Researcher: The target is CsgH, a curli-like amyloid fiber formation chaperone from Cupriavidus: MQADMNLQVWLDIQSANGTAQIAPYVASAHEAELQYEVKVSTRSGNAASSAAQAGTVHVVPGQPVRVSTLTVAPHPAAVCEVGLVLRQGMTVLGRYKLDCSGRK

The starting design is a 78-residue minibinder: SDEEFEATITPDDSKEEIERKIRELVRKLREAGRKEGELVILSSDPHMIYFVLKTAPKYGLEVIPQYGSDRFRVLLQN

Structure prediction before any mutation:
Amino acid sequence: MQADMNLQVWLDIQSANGTAQIAPYVASAHEAELQYEVKVSTRSGNAASSAAQAGTVHVVPGQPVRVSTLTVAPHPAAVCEVGLVLRQGMTVLGRYKLDCSGRK
Amino acid sequence: SDEEFEATITPDDSKEEIERKIRELVRKLREAGRKEGELVILSSDPHMIYFVLKTAPKYGLEVIPQYGSDRFRVLLQN
């Protein structure tokens, strides 16, 4: 049975010295091993870049897990987006578009 | 105004104080007949963030996923 995960997803963004570390977090009401795909995309003027990571994370109830850490340099001033896909086996549990732009 | 319907959680807040702030937001929304409010979480501690996001629904606030900011839009249930 596909688990009713009650997933919570958010970004932690830490900026220092002209770079930003971007870390998606996930928390679940149920223990699970999740497969993830993360892609960060940035665009500033005519320059565009992307990076992607994939892997697995083990989540336990009550313990938020940092899915991955991505570094963008310089700190994005225009457009930054993190795409996150979470799966359990063959089942997609969620697709998330997370804003990492340097807005106020 | 809209600032009246937000609760700000600081890194120094105890769990009891967080719950009180959430309950106060719920009461203000209900008294005003409003459904939408905001939670502002001024902490990078993932355990505190998770506690706030998990606790709000216990008091009838659905947390709308908002990403890349310290503001979380909430909807009053019933």

How does it sit?

Modeller: All structures and effects here are computed predictions, with no laboratory measurement behind them. The binder's second helix supplies most contacts. P46, H47 and Y50 gather around target P64, while I49 and L53 rest against target W10. From the binder's third strand, Y67 reaches target V9 and L98.

Researcher: Call the best design so far the parent. What do the binder changes I49T and Y50F do?

Modeller: I49 touches target W10, and Y50 lies against target Q8, A27, G62 and P64. Predicted binding is essentially unchanged, so the parent stays. T49 still meets the tryptophan, and F50 keeps all but target Q8, suggesting the tyrosine hydroxyl is dispensable here.

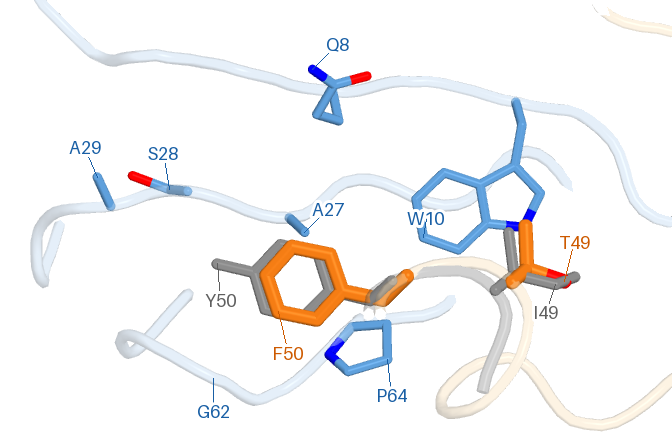
I49T and Y50F near target W10, A27 and P64, with old side chains gray, new ones orange and target residues blue. Each close-up shows one of several predicted models, with close polar atoms joined by dashes; the text goes by what most predictions agree on, which may be fewer bonds.

Researcher: What about L53S?

Modeller: L53 sits against target Q8 and W10. This candidate ranks worse. It has no reliable placement, but serine is probably too small and polar to cover the tryptophan as leucine does.

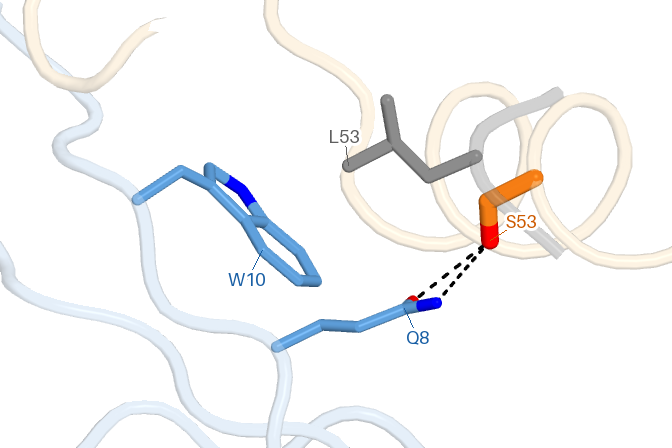
L53S beside target Q8 and W10.

Researcher: And S44A, I49E and Y67F together?

Modeller: Loop residue S44 grazes target D12 and Q14, I49 meets target W10, and Y67 meets target V9 and L98. The modelled interaction gets much weaker, and the pose is uncertain. A charged glutamate against an aromatic face may be costly, though its effect isn't isolated.

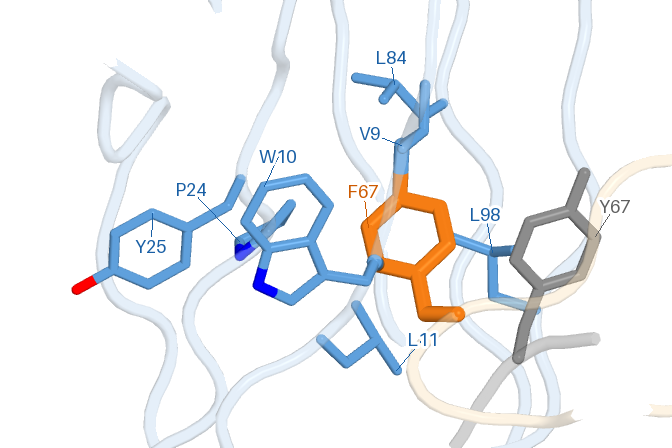
Y67F near target V9, W10 and L98.

Researcher: How about S44F, Y50T and Y67I?

Modeller: S44 skims target D12 and Q14, Y50 covers the patch around target A27 and P64, and Y67 touches target V9 and L98. Predicted binding is greatly reduced. No dependable pose emerges; shrinking both tyrosines could leave their patches uncovered.

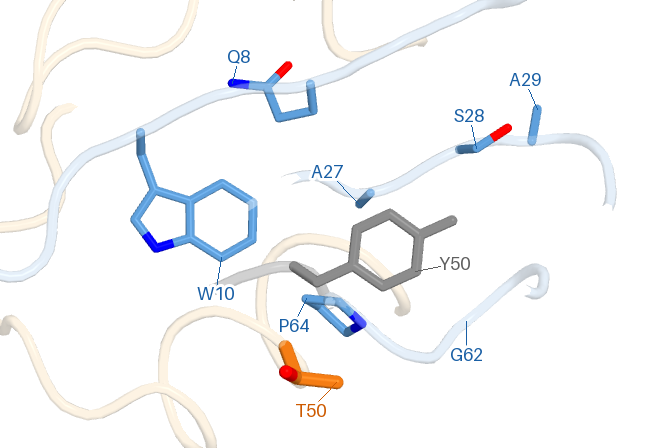
Y50T near target Q8, A27, G62 and P64.

Researcher: What happens with H47L, Y50K and Y67W?

Modeller: H47 and Y50 share target P64, while Y67 lies on target V9 and L98. The candidate ranks far worse, with its position unresolved. Flexible, charged lysine may be a poor substitute for a flat ring, but the changes are confounded.

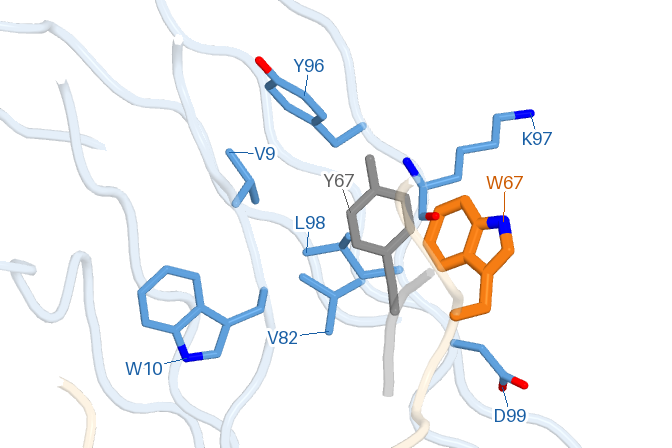
Y67W near target V9, L98 and D99, with the variant laid onto the earlier design's pose.

Researcher: And Y67W alone?

Modeller: It replaces the same tyrosine on target V9 and L98, and ranks about the same, so it isn't kept. W67 meets target D99, while binder P65 picks up target L98. This suggests the previous loss involves H47L, Y50K or both.

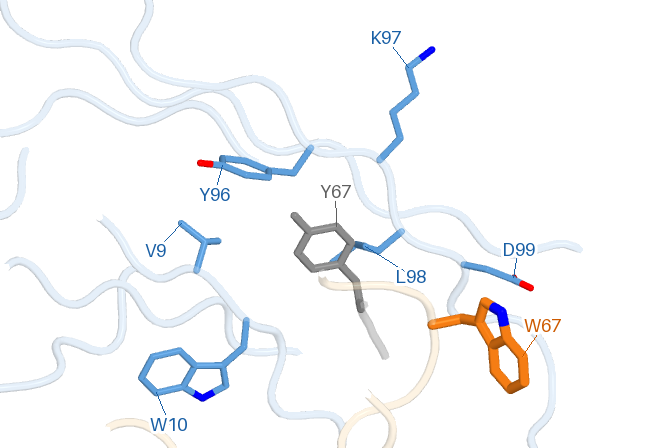
Y67W near target V9, L98 and D99.

Researcher: What do P46W and G68Y do?

Modeller: P46 nestles against target Y25 and P64, and loop residue G68 just reaches target D99. The pair is predicted to impair binding. Without a trustworthy pose, I can only suspect that one or both large rings crowd the interface.

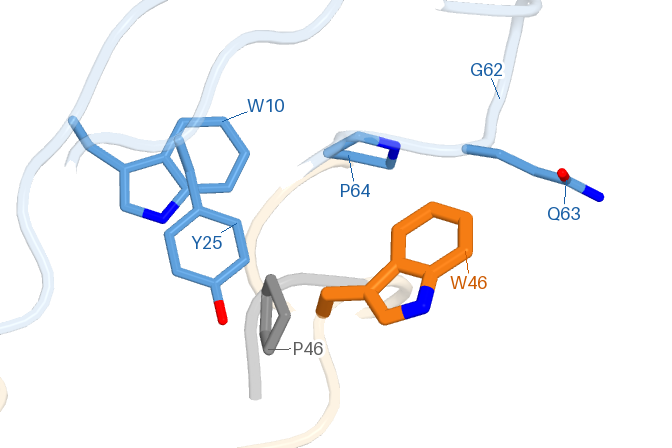
P46W beside target Y25 and P64.

Researcher: What about S69N?

Modeller: S69 sits in a loop without consistent target contact. Predicted binding is improved, and this becomes the parent. N69 touches target I13 and forms a backbone hydrogen bond with target D99. The longer side chain may help the loop settle onto the target.

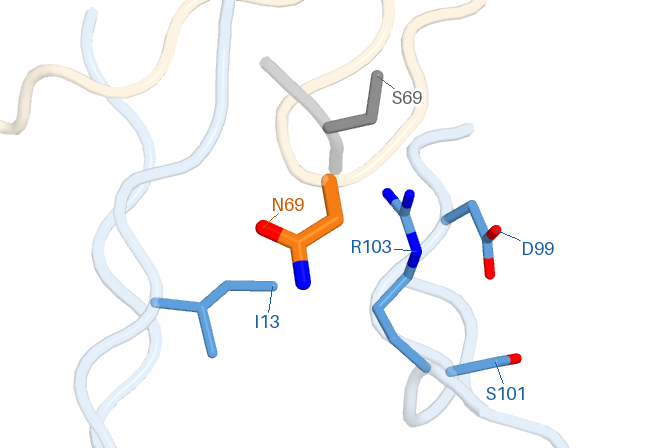
S69N near target I13 and D99.

Researcher: And Q66I, on the third strand?

Modeller: Q66 brushes target K97. The modelled interaction holds level, and the parent stays. I66 bonds backbone to backbone with target D99, but binder N69 loses both its new contacts, so gain and loss may cancel.

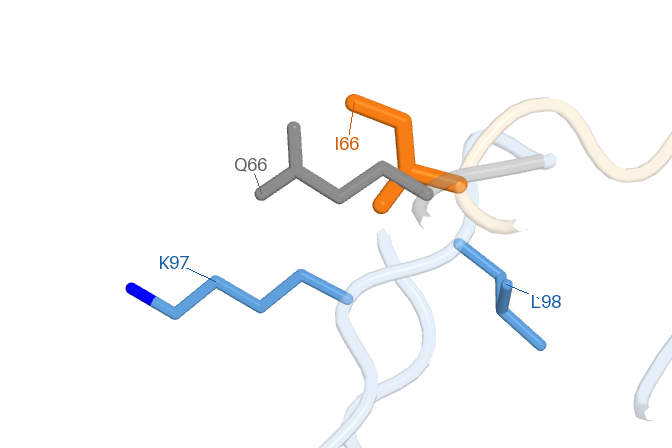
Q66I beside target K97 and L98.

Researcher: How do S44V and Y67F fare?

Modeller: In this parent, S44 hydrogen-bonds to target Q14, and Y67 grazes target K97 and L98. The changes are predicted to destabilize the complex. V44 hardly reaches target Q14, F67 has no steady partner, and binder N69 loses its bond to target D99. Removing either hydroxyl could contribute.

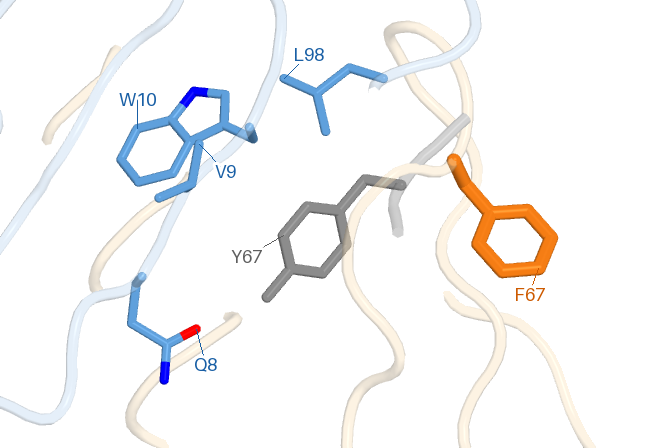
Y67F near target V9 and L98.

Researcher: What does I49V do?

Modeller: I49 rests on target W10. Predicted binding is about unchanged, so the change is set aside. Valine keeps that contact and seems large enough for it. Binder Y50 loses target Q8 and binder N69 its bond to target D99, without evident cost.

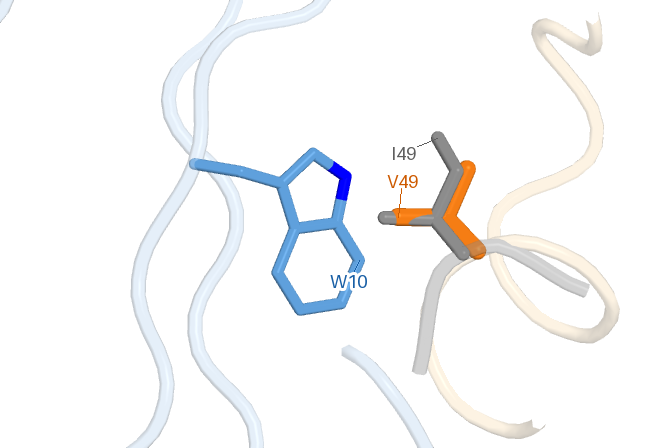
I49V beside target W10.

Researcher: And I49V with P57V and D70R?

Modeller: I49 touches target W10, P57 in the second helix has no regular partner, and loop residue D70 skims target R103. The modelled interaction gets much stronger, and all three are carried forward. R70 forms a salt bridge with target D12 and a backbone hydrogen bond with target L11. V49 keeps the tryptophan, and V57 grazes target Q8. Binder N69 trades its bond with target D99 for one to the backbone of target I13, while binder Y50 loses a contact with target W10.

Reversing the charge near an aspartate plausibly helps, and removing a proline may steady the helix, but neither effect is isolated.

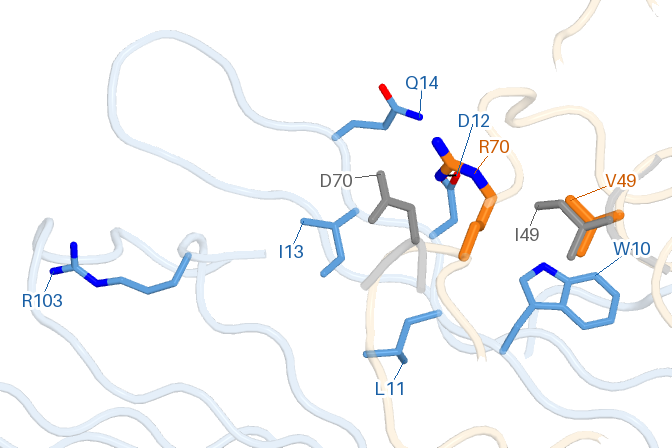
D70R and I49V near target W10, L11 and D12.

Researcher: What about Q66I with Y67G?

Modeller: Q66 now shares a backbone hydrogen bond with target D99, which Y67 only brushes. This candidate ranks better and becomes the parent. I66 keeps the bond, G67 lightly touches target L11, L98 and D99, and binder H47 gains a hydrogen bond to the backbone of target G62. Shedding an underused ring may ease the fit, though glycine isn't tested alone.

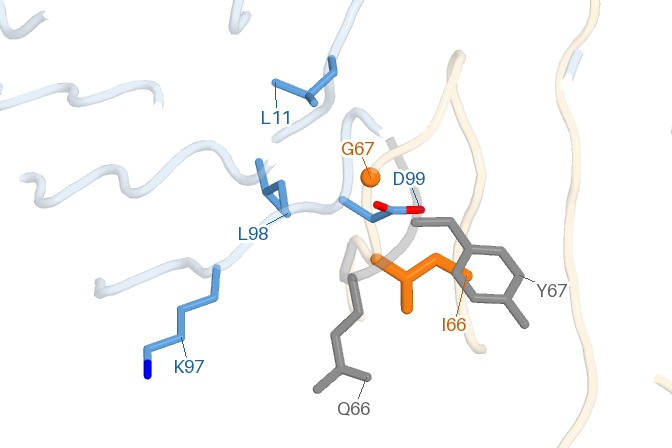
Q66I and Y67G near target L11, L98 and D99.

Researcher: How do P46F, V49L and Y50D fare?

Modeller: P46 meets target Y25 and P64, and V49 meets target W10. Y50 covers target Q8, A27, G62 and P64 and hydrogen-bonds to the backbone of target S28. Predicted binding is sharply reduced. The binder sits differently: F46 lies on a patch including target D12, Q14 and A23, L49 touches target Y25, and D50 forms a salt bridge with target R66. These contacts apparently cannot replace the helix's original fit.

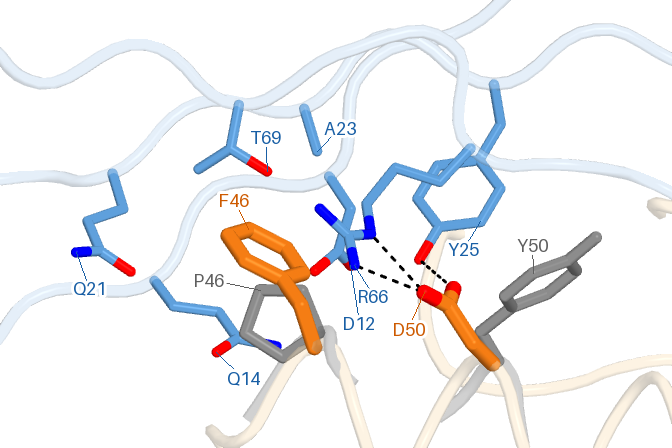
P46F and Y50D near target Q14, Y25 and R66, with the old binder laid onto the new pose.

Researcher: And E38D?

Modeller: E38, on the second strand, makes no lasting target contact. The candidate ranks level with the parent, which stays. D38 has no partner either. Binder H47 loses target G62 and Q63, hinting that those contacts matter little.

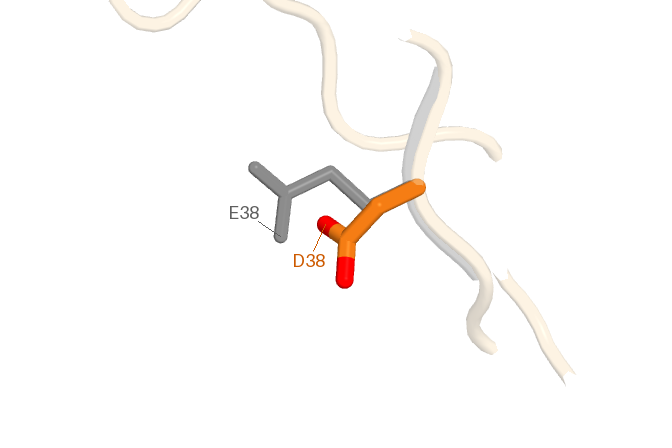
E38D, with no target residue close enough to draw.

Researcher: What does N69K do?

Modeller: N69 rests against target I13 and hydrogen-bonds to its backbone. The modelled interaction gets weaker. K69 merely skims target G102, R103 and K104. Binder R70 loses its bond to target L11, and binder H47 loses target G62 and Q63. The compact amide probably seats this loop better than a long, charged chain.

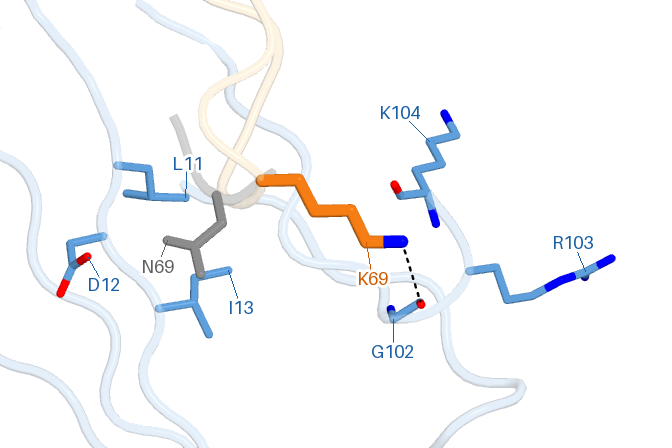
N69K near target I13, G102, R103 and K104.

Researcher: What about Y50F, P65W and I66N?

Modeller: Y50 covers its usual patch and bonds to target S28. On the third strand, P65 fits against target V9, Y96 and L98, and I66 bonds to target D99. The set is predicted to impair binding severely. F50 keeps the ring contacts but lacks the bonding hydroxyl, W65 has no steady contact, and N66 bonds to the backbone of target V9. Binder G67 takes over from G68 in bonding to target D99, and binder R70 leaves target W10. Since Y50F is tolerated in an earlier candidate, I suspect the strand changes.

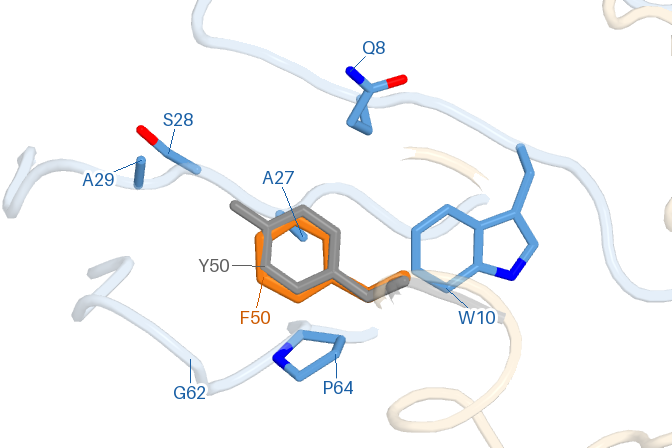
Y50F near target A27, S28 and P64.

Researcher: And L53R with G67L?

Modeller: L53 lies against target Q8 and W10, while G67 grazes target L11, L98 and D99. This ranks far worse. R53 hydrogen-bonds to target Q8 but leaves the tryptophan, L67 only brushes target D99, and binder Y50 loses target Q8 and S28. As with serine at 53, lost hydrophobic cover is a plausible cause, although G67L may contribute.

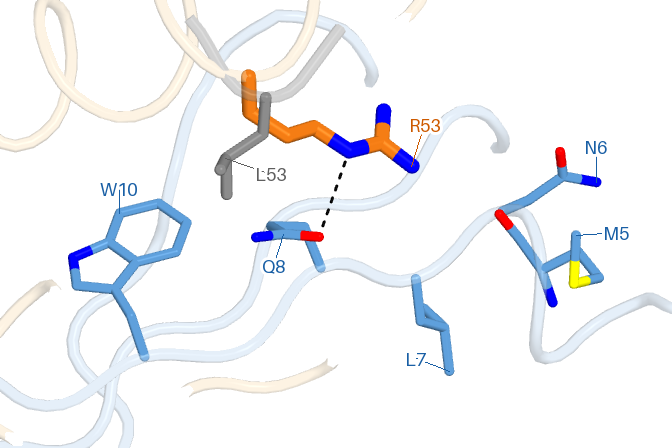
L53R beside target Q8 and W10.

Researcher: What happens with V57P and R70D?

Modeller: V57 just reaches target Q8. R70 lies on target W10, bonds to the backbone of target L11 and pairs with target D12. Restoring the starting residues is predicted to destabilize the complex greatly. Neither holds a target contact, and the loop rearranges: binder N69 shifts its bond from target I13 to target L11, and binder G68 loses its bond to target D99. V49 is still present, so the earlier gain likely depends on R70, V57 or both.

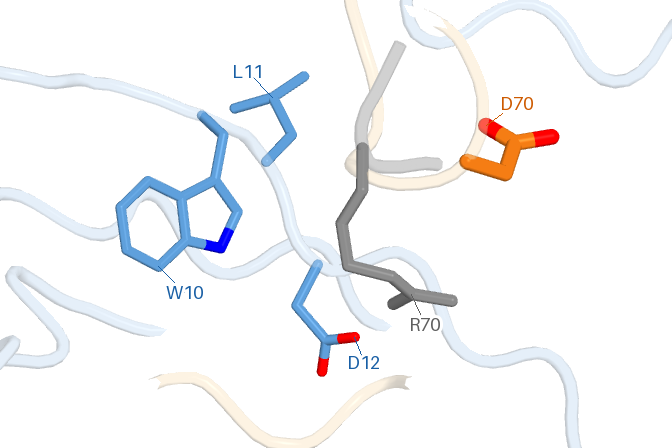
R70D near target W10, L11 and D12.

Researcher: Which design is best overall?

Modeller: The one carrying I49V, P57V, Q66I, Y67G, S69N and D70R, which ranks far better than the start and has a confidently predicted interface: SDEEFEATITPDDSKEEIERKIRELVRKLREAGRKEGELVILSSDPHMVYFVLKTAVKYGLEVIPIGGNRRFRVLLQN

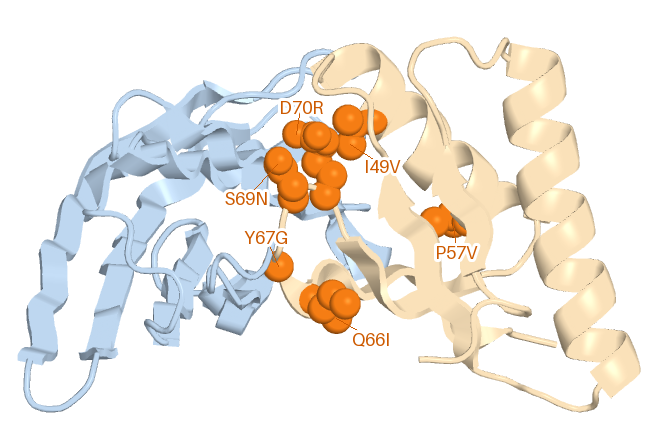
The whole final complex, with the target pale blue, the binder pale orange and side chains that differ from the start as orange spheres.

Researcher: So what does this target want from a binder?

Modeller: The predictions favor a helix with compact proline at 46 against target Y25 and P64, an aromatic ring at 50 over target A27, G62 and P64, and a modest branched side chain at 49 plus leucine at 53 on target W10.

Alongside, they favor proline at 65 on target V9, Y96 and L98, with backbone hydrogen bonds from 66 and 68 to target D99. Position 67 needs no ring, at least with isoleucine at 66. In the loop, they favor asparagine at 69 for target I13 and arginine at 70 for target D12, the latter accompanied by valine at 57.

They argue against serine at 53 and lysine at 69. Less certainly, because the changes come in groups, they disfavor large rings at 46, 65 or 68, charges at 49, 50 or 53, and proline at 57 with aspartate at 70.